# Mutating a helical minibinder against a Xanthocytophaga lipoprotein

The starting design was a 66-residue, three-helix minibinder set against a lipoprotein from Xanthocytophaga, possibly a single domain of it.

Target sequence: MKSLSFSIIPTLLLLITSCSQKQNYQYDTFTVDTTLSKQLVFRLMDNEYELTNPFDKDTIPRKTTSTVTIAVLKDSHDRMYTMDKLRCKASLKKDTLRITIGYADGFTGAGISVRAVGNTFTTLPYQFYDVITGEKEPIIHSEKQKLILNKAVYQVGDSLYGYLYLRSIDTDSVKKYAEGYFRTVVTKEK

Starting binder sequence: NYLILYILYIIIMKIYKKLSKKEKIEFKKGRAKKMKEKGPGEEYQRLKRMVEAGKEVLKKIAKRRQ

The two are predicted to dock like this:
């Protein structure tokens, strides 16, 4: 009779965790490199401009903000696609710096979200499809993440320079590899 | 040609802005379906998929309005 009680308790805990799985965030320490802006890659990016998309309110051509590419693989051996020409944006709310490196066409988007608080950061690959509802989003696990920033603390209006590396896998067995340099100006998050 | 695709995208989006609420939702769904099926890919492919999906949905809407 006592062994049945023990079996019931572990089974109930498994059922509860299975029914309430949610996205966890791994935090790691980022590196500060005050000379990062002097990397040759940023000079090369100065010679490239991003095309204005129809949903931008700002029609002024902008210099390229990122060399980050995202390779997306299914079943580890099959590359589904690679995303390039991703735009970097950064915003600050209190002590939380939020960086996004991605594309958006007004209805869909995909990229990497980075949150930095104190001397730590976490990454999360994201994708959205404006009018597709009812689908469960997969749970994403960072296998390795590395962030280098040019400053430890930012204020609104600061120039931000960075380097990102990310290797992730999700519960649909989709792997993502992201790597590259990025830059932007920190804006205020509302 | 990238420039031609970009011009077509602008034209499609001008038409989109004049669609009804229901037609705008239908347009969004068609675009999202294409991007999900193929993945966004590199910039040229993203633009191509946006244009192709937009044209497909607009043809369907135009046929229904006849």
């Amino acid at each position: 009779m006592k062994s049945l009680s023990f079996s019931i308790i572990p089974t109930l805990l498994l059922l509860i965790t299975s029914c309430s799985q949610k996205q966890n965030y791994q935090y790691d320490t980022f590196t500060v490199d005050t000379t990062l802006s002097k990397q040759l890659v940023f000079r090369l990016m100065d010679n490239e401009y991003e095309l204005t998309n129809p949903f931008d309110k700002d029609t002024i051509p902008r210099k390229t903000t990122s060399t980050v590419t995202i390779a997306v693989l299914k079943d580890s051996h099959d590359r589904m696609y690679t995303m390039d020409k991703l735009r970097c944006k950064a915003s600050l709310k209190k002590d939380t710096l939020r960086i996004t490196i991605g594309y958006a066409d007004g209805f869909t988007g995909a990229g990497i979200s980075v949150r930095a608080v104190g001397n730590t950061f976490t990454t999360l690959p994201y994708q959205f499809y404006d009018v597709i509802t009812g689908e469960k989003e997969p749970i994403i696990h960072s296998e390795k993440q590395k962030l280098i920033l040019n400053k430890a603390v930012y204020q609104v209006g600061d120039s931000l320079y960075g380097y990102l590396y990310l290797r992730s896998i999700d519960t649909d067995s989709v792997k993502k590899y992201a790597e590259g340099y990025f830059r932007t100006v920190v804006t205020k998050e509302k | 040609n990238y420039l031609i695709l970009y011009i077509l995208y602008i034209i499609i989006m001008k038409i989109y802005k004049k669609l009804s609420k229901k037609e705008k939702i239908e347009f969004k769904k068609g675009r999202a379906k294409k991007m999900k099926e193929k993945g966004p890919g590199e910039e040229y492919q993203r633009l191509k998929r946006m244009v192709e999906a937009g044209k497909e949905v607009l043809k369907k809407i135009a046929k229904r309005r006849q």

The binder's first helix lay along the target loop from Leu51 to Phe55. Its second covered target Phe107 and reached Tyr129 through Glu135. The following loop and third helix met target Tyr81 through Lys85, Tyr103 and Asp105.

All structures were computed, and every statement about binding is a prediction from a modelled interface, not a measurement. Each mutant was built from and compared with the baseline, the best design up to that point. Mutations always refer to the binder.

## 1. Lys28Glu

Lys28, in the second helix, touched target Phe107 and Val131 and formed a salt bridge with Asp130. With glutamate there, computed binding went down, and the baseline stayed.

Glu28 kept only Phe107 and put a negative charge near Asp130. Binder Ala32 and Met35 also lost contacts. Repulsion and looser seating of the helix probably contributed in this background.

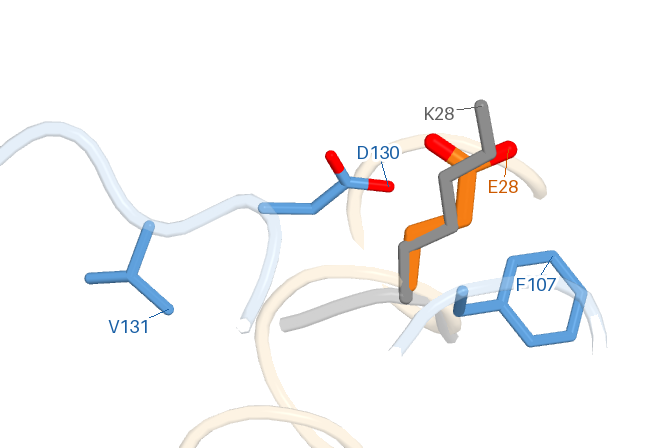
Lys28Glu beside target Phe107, Asp130 and Val131, with the old side chain gray, the new one orange and target residues blue. Only one of the repeated predictions is pictured each time, with dashes for its possible hydrogen bonds; the text counts only contacts that most of the models share.

## 2. Tyr16Phe, Lys28Glu

Tyr16, in the first helix, rested against target Phe107, which Lys28 shared while pairing with Asp130. The double mutant was expected to be a weaker binder and was dropped.

Both new residues reached Phe107, but the salt bridge vanished, as did binder Arg31's hydrogen bond to the target Asp105 backbone. Removing the tyrosine hydroxyl evidently did not offset Lys28Glu.

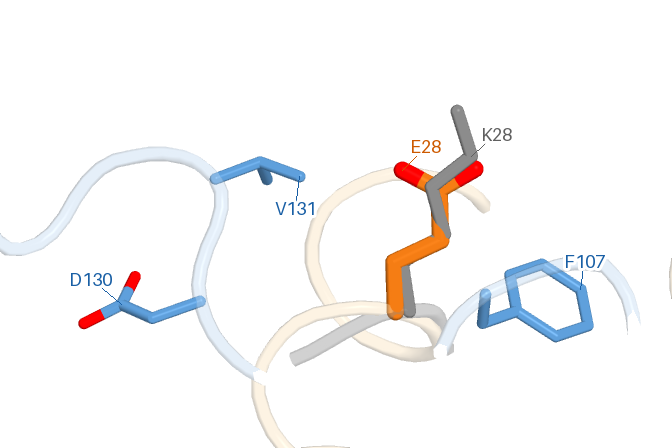
Lys28Glu with target Phe107, Asp130 and Val131.

## 3. Tyr9Val, Ile25Leu, Lys36Ser

Tyr9 touched target Pro54 and hydrogen-bonded to the Asp105 backbone. Ile25 grazed Val131, while Lys36 lay against Tyr129 and paired with Glu135. The modelled interface deteriorated, so none of these mutations was kept.

Val9 shifted to Phe55, Leu25 made no lasting contact, and Ser36 retained Tyr129 without the salt bridge. Lost polar interactions may explain the decline, though no single mutation could be blamed.

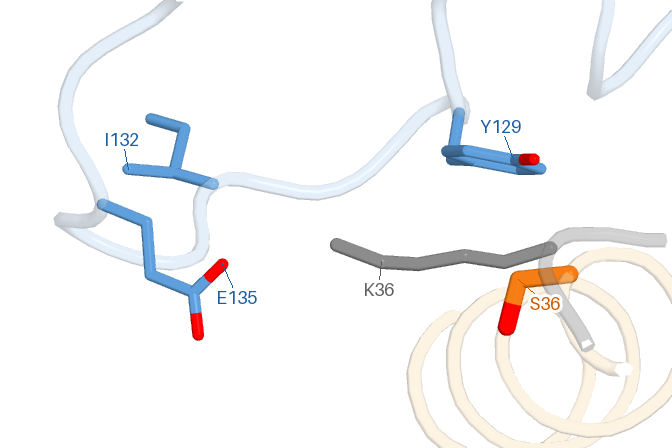
Lys36Ser with target Tyr129, Ile132 and Glu135.

## 4. Arg31Tyr, Met35Ile

In the second helix, Arg31 touched target Phe107 and held Asp105 through a salt bridge and a bond to its backbone. Met35 contacted Tyr103 and Thr108. Computed binding went up, and this mutant became the baseline.

Tyr31 hydrogen-bonded to Asp105 and nestled against it, Phe107 and Thr108, whereas Ile35 only brushed methionine's former partners. A ring tipped with a hydroxyl plausibly suited this mixed aromatic and acidic patch, but the mutations were never separated.

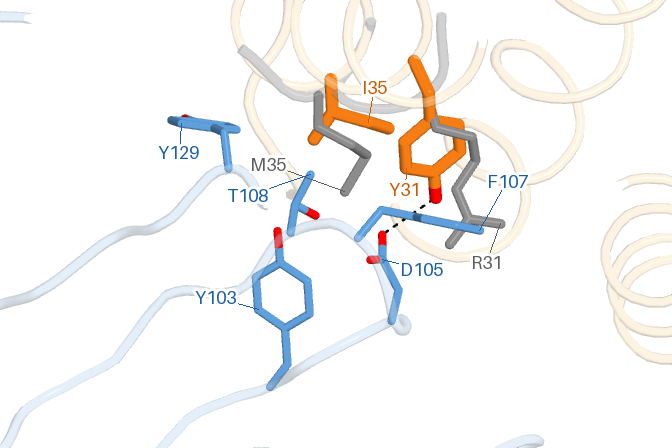
Arg31Tyr and Met35Ile among target Tyr103, Asp105, Phe107, Thr108 and Tyr129.

## 5. Tyr2Glu, Glu43Asp, Met50His

Tyr2 contacted target Leu51. In the third helix, Glu43 touched Lys85 and bonded to Asp84 through its backbone, and Met50 leaned on Asp105. The combination was predicted to be very harmful and was discarded.

Glu2 still met Leu51, Asp43 touched Leu51 and Lys85 but lost the backbone bond, and His50 gained a hydrogen bond to Asp105. Placing short acidic side chains against a leucine may have been costly, although the contacts did not fully explain so large a drop.

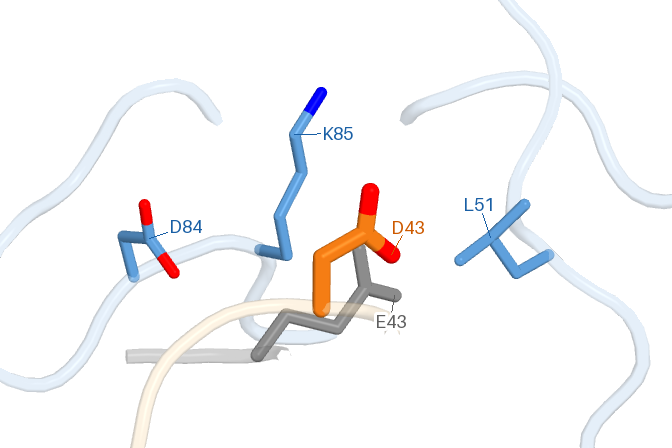
Glu43Asp with target Leu51, Asp84 and Lys85.

## 6. Lys28Leu, Lys38Ala, Glu42Ala

Lys28 contacted target Phe107, Asp130 and Val131, and Lys38 skimmed Tyr81. Loop residue Glu42 made a backbone-to-backbone hydrogen bond with Thr82 and sat near the like-charged Asp84. Computed binding fell sharply, leaving the baseline unchanged.

The mutant could not be placed reliably on the target, so there were no new contacts to interpret. Removing three charged side chains might have affected either the interface or the binder's own structure.

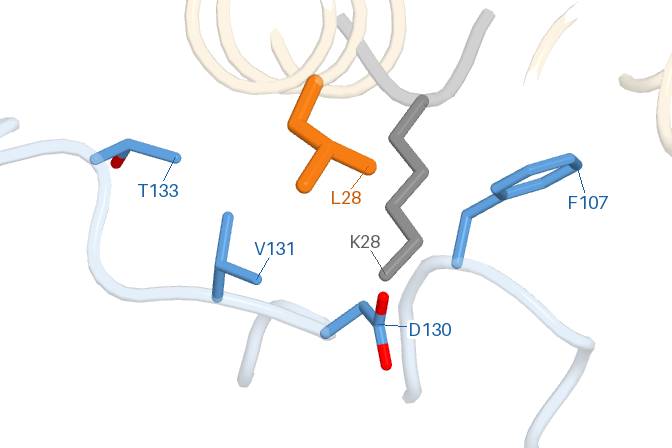
Lys28Leu with target Phe107, Asp130, Val131 and Thr133.

## 7. Lys28Tyr, Glu42Tyr, Glu43His

Lys28 supplied the salt bridge to target Asp130, while Glu42 and Glu43 bonded through their backbones to Thr82 and Asp84. Together the replacements were predicted to be harmless but no help, and they were not adopted.

Tyr28 touched only Phe107. Tyr42 and His43 preserved the backbone bonds, and His43 added Leu51. Relief of the repulsion near Asp84 may have balanced the lost salt bridge.

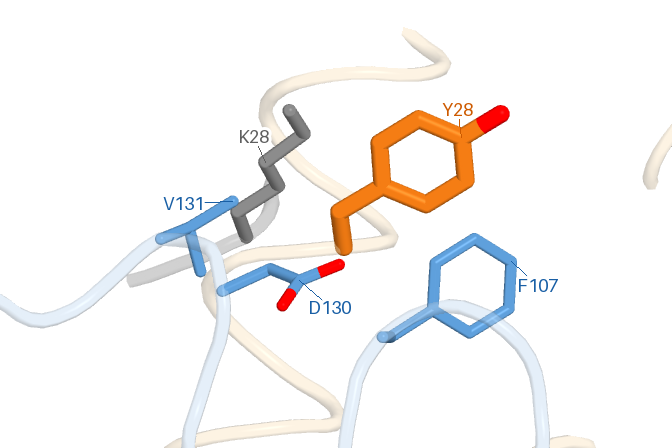
Lys28Tyr with target Phe107, Asp130 and Val131.

## 8. Tyr6Phe

Tyr6, in the first helix, touched target Thr52 and hydrogen-bonded to its backbone. Removing the hydroxyl left computed binding about level, and the baseline kept tyrosine.

Phe6 spread across Thr52, Asn53 and Pro54, and binder Tyr9 picked up Phe55. Broader packing apparently compensated for the hydrogen bond.

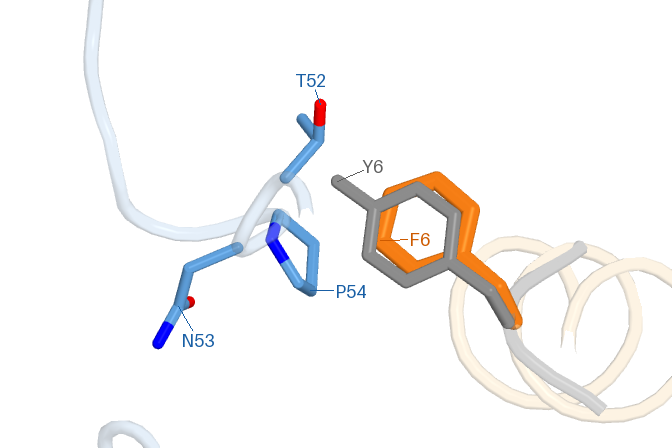
Tyr6Phe with target Thr52, Asn53 and Pro54.

## 9. Tyr9Leu, Lys28Glu, Lys29Thr

Tyr9 contacted target Pro54 and the Asp105 backbone, Lys28 paired with Asp130, and both lysines touched Val131. The modelled interface improved, and all three mutations entered the baseline.

Leu9 met Pro54 and Phe55, and binder Ile12, Tyr31 and Met50 also gained Phe55. Glu28 kept only Phe107, while Thr29 grazed Ile132. Since Lys28Glu alone had been unfavorable in the starting design, closer nonpolar packing around Phe55 was the likelier source of the gain, though nothing isolated it.

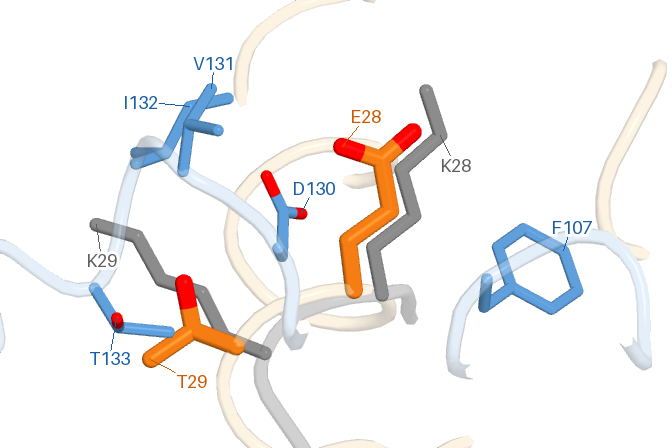
Lys28Glu and Lys29Thr with target Phe107, Asp130, Val131, Ile132 and Thr133.

## 10. Thr29Gln, Lys36Tyr

Thr29 lightly touched target Ile132. Lys36 contacted Tyr129, paired with Glu135 and bonded through its backbone to Lys74. This mutant was expected to bind more weakly and was set aside.

Gln29 remained marginal. Tyr36 touched Thr108, Gln127 and Tyr129 and hydrogen-bonded to the backbones of Gly109 and Phe128. These additions perhaps failed to repay the lost Glu135 and Lys74 interactions.

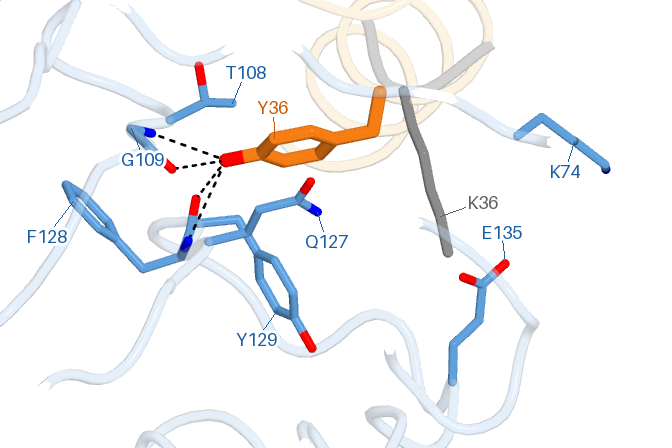
Lys36Tyr with target Lys74, Thr108, Gly109, Gln127, Phe128, Tyr129 and Glu135.

## 11. Phe27Leu, Gly41Arg, Arg46Gln

Phe27 lay against target Phe107, and loop residue Gly41 skirted Tyr81 through Asp84. Arg46 touched Tyr103 and hydrogen-bonded to the Asp84 backbone. The modelled interface deteriorated severely, and the baseline stood.

No trustworthy binding arrangement emerged. Arginine may have crowded the loop or altered its turn, but losing the aromatic contact or Arg46's interactions could also have been responsible.

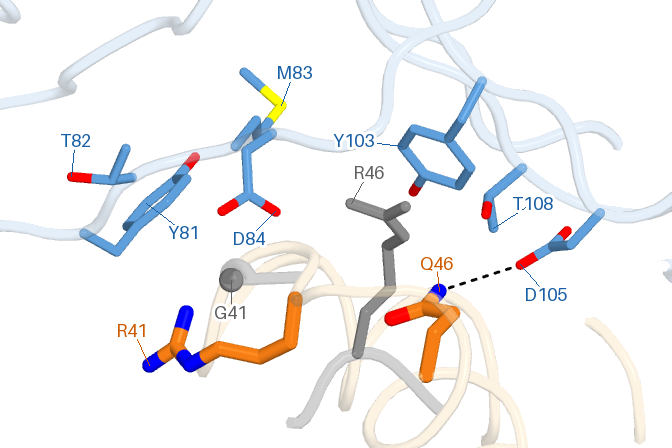
Gly41Arg and Arg46Gln with target Tyr81, Thr82, Met83, Asp84, Tyr103, Asp105 and Thr108.

## 12. Glu28Lys, Thr29Ile

Glu28 touched target Phe107, and Thr29 just reached Ile132. Computed binding was essentially unchanged, so neither mutation was carried forward.

Lys28 recovered the Asp130 salt bridge, and both new residues contacted Val131. The bridge's value seemed to depend on its surroundings, unless Ile29 masked a benefit.

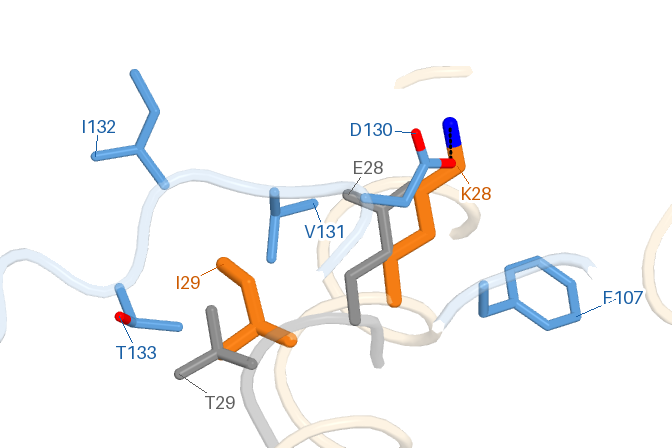
Glu28Lys and Thr29Ile with target Phe107, Asp130, Val131, Ile132 and Thr133.

## 13. Val57Leu

Val57, in the third helix, had no persistent contact with the target. Leucine there was predicted to be helpful and joined the baseline.

Leu57 also stayed clear of the target, but the first helix's contacts shifted. Binder Leu5 and Leu9 gained target Leu51, and Met13 gained Pro54. Meanwhile Tyr6 lost Pro54, Leu9 lost Phe55 and Met13 lost Phe107. The larger side chain may have adjusted how the helices fitted together.

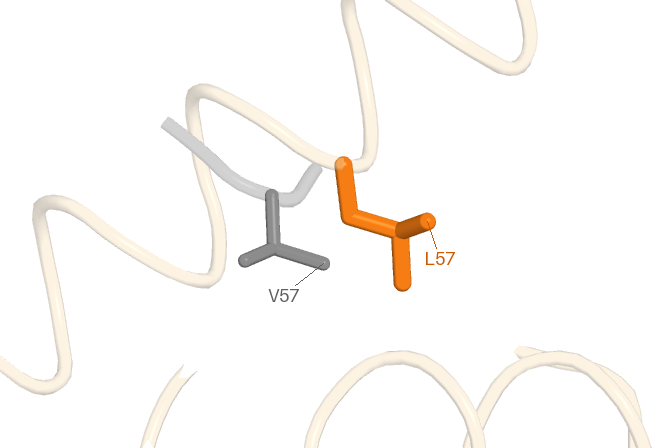
Val57Leu, with the old binder laid onto the new pose and no target residue near enough to draw.

## 14. Ile12Arg, Tyr16Arg, Lys36Leu

Ile12 and Tyr16 both contacted target Phe55, and Tyr16 also met Phe107. Lys36 touched Tyr129 and paired with Glu135. The mutant was expected to be a much weaker binder and was not kept.

Its position on the target was uncertain. Charged arginines probably suited the phenylalanine patch poorly, and leucine could not form the salt bridge, but these effects were inseparable.

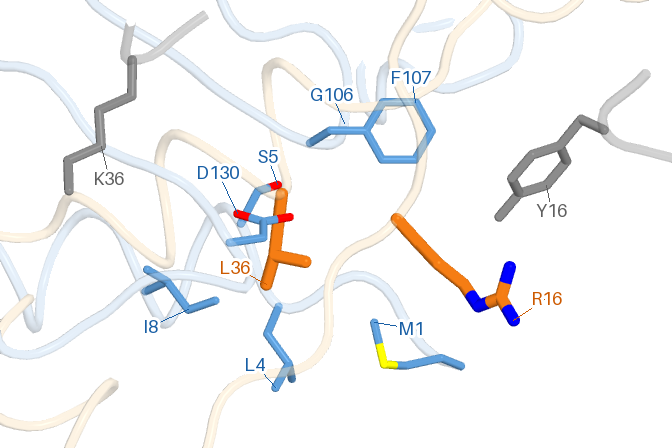
Tyr16Arg and Lys36Leu laid onto the earlier design's pose, with target residues including Gly106, Phe107 and Asp130.

## 15. Pro40Val

Pro40, in the loop between the second and third helices, sat against target Tyr81, Met83 and Tyr103. Computed binding went down with valine, so proline remained.

Val40 kept the same partners. Farther away, binder Leu5, Leu9 and Glu43 lost target Leu51, while Tyr6 and Ile10 regained Pro54. Proline's rigid backbone may have helped set the binder's orientation.

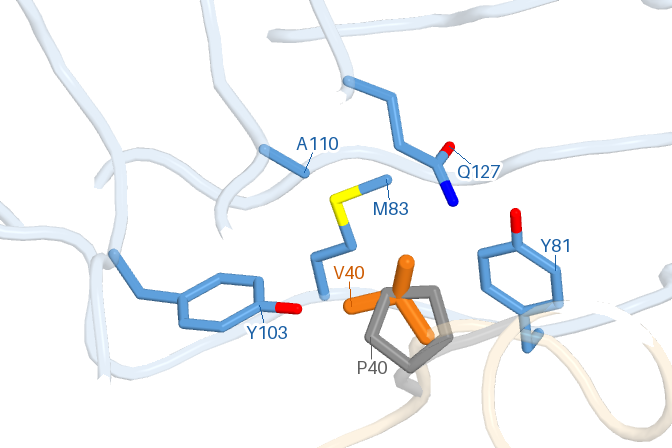
Pro40Val with target Tyr81, Met83, Tyr103, Ala110 and Gln127.

## The final design

Mutant 13 was the best overall, carrying Tyr9Leu, Lys28Glu, Lys29Thr, Arg31Tyr, Met35Ile and Val57Leu. It was predicted to bind far better than the starting design, with a confidently modelled interface.

Final binder sequence: NYLILYILLIIIMKIYKKLSKKEKIEFETGYAKKIKEKGPGEEYQRLKRMVEAGKELLKKIAKRRQ

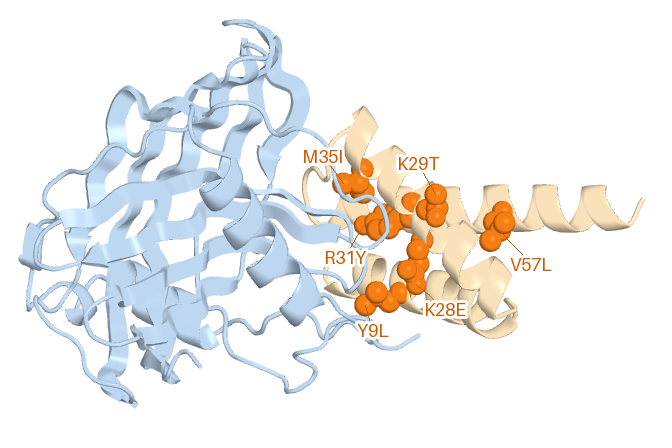
The final complex, with the target pale blue, the binder pale orange and side chains that differ from the start as orange spheres.

## What the target wants from a binder

The predictions favored nonpolar coverage of target Leu51, Pro54, Phe55 and Phe107. Binder Leu5, Leu9, Ile12 and Met13 supplied aliphatic side chains, and Tyr16 and Phe27 supplied rings. Tyr31, introduced with Ile35, combined packing with a hydrogen bond to target Asp105. Behind the interface, leucine was preferred to valine at binder position 57.

The predictions also favored binder Pro40 against target Tyr81, Met83 and Tyr103. Binder positions 42 and 43 tolerated different side chains when their backbone bonds to target Thr82 and Asp84 survived. Binder Lys36, paired with target Glu135, and Arg46, finally paired with target Asp105, looked worth keeping, although neither was mutated alone. Binder positions 6 and 28 were more forgiving, the latter only in some backgrounds.

On evidence from combined mutations, the changes to avoid were new charges against the target's hydrophobic patches, bulk at binder Gly41 and loss of the backbone bond to target Asp84. Extra contacts alone did not guarantee better computed binding.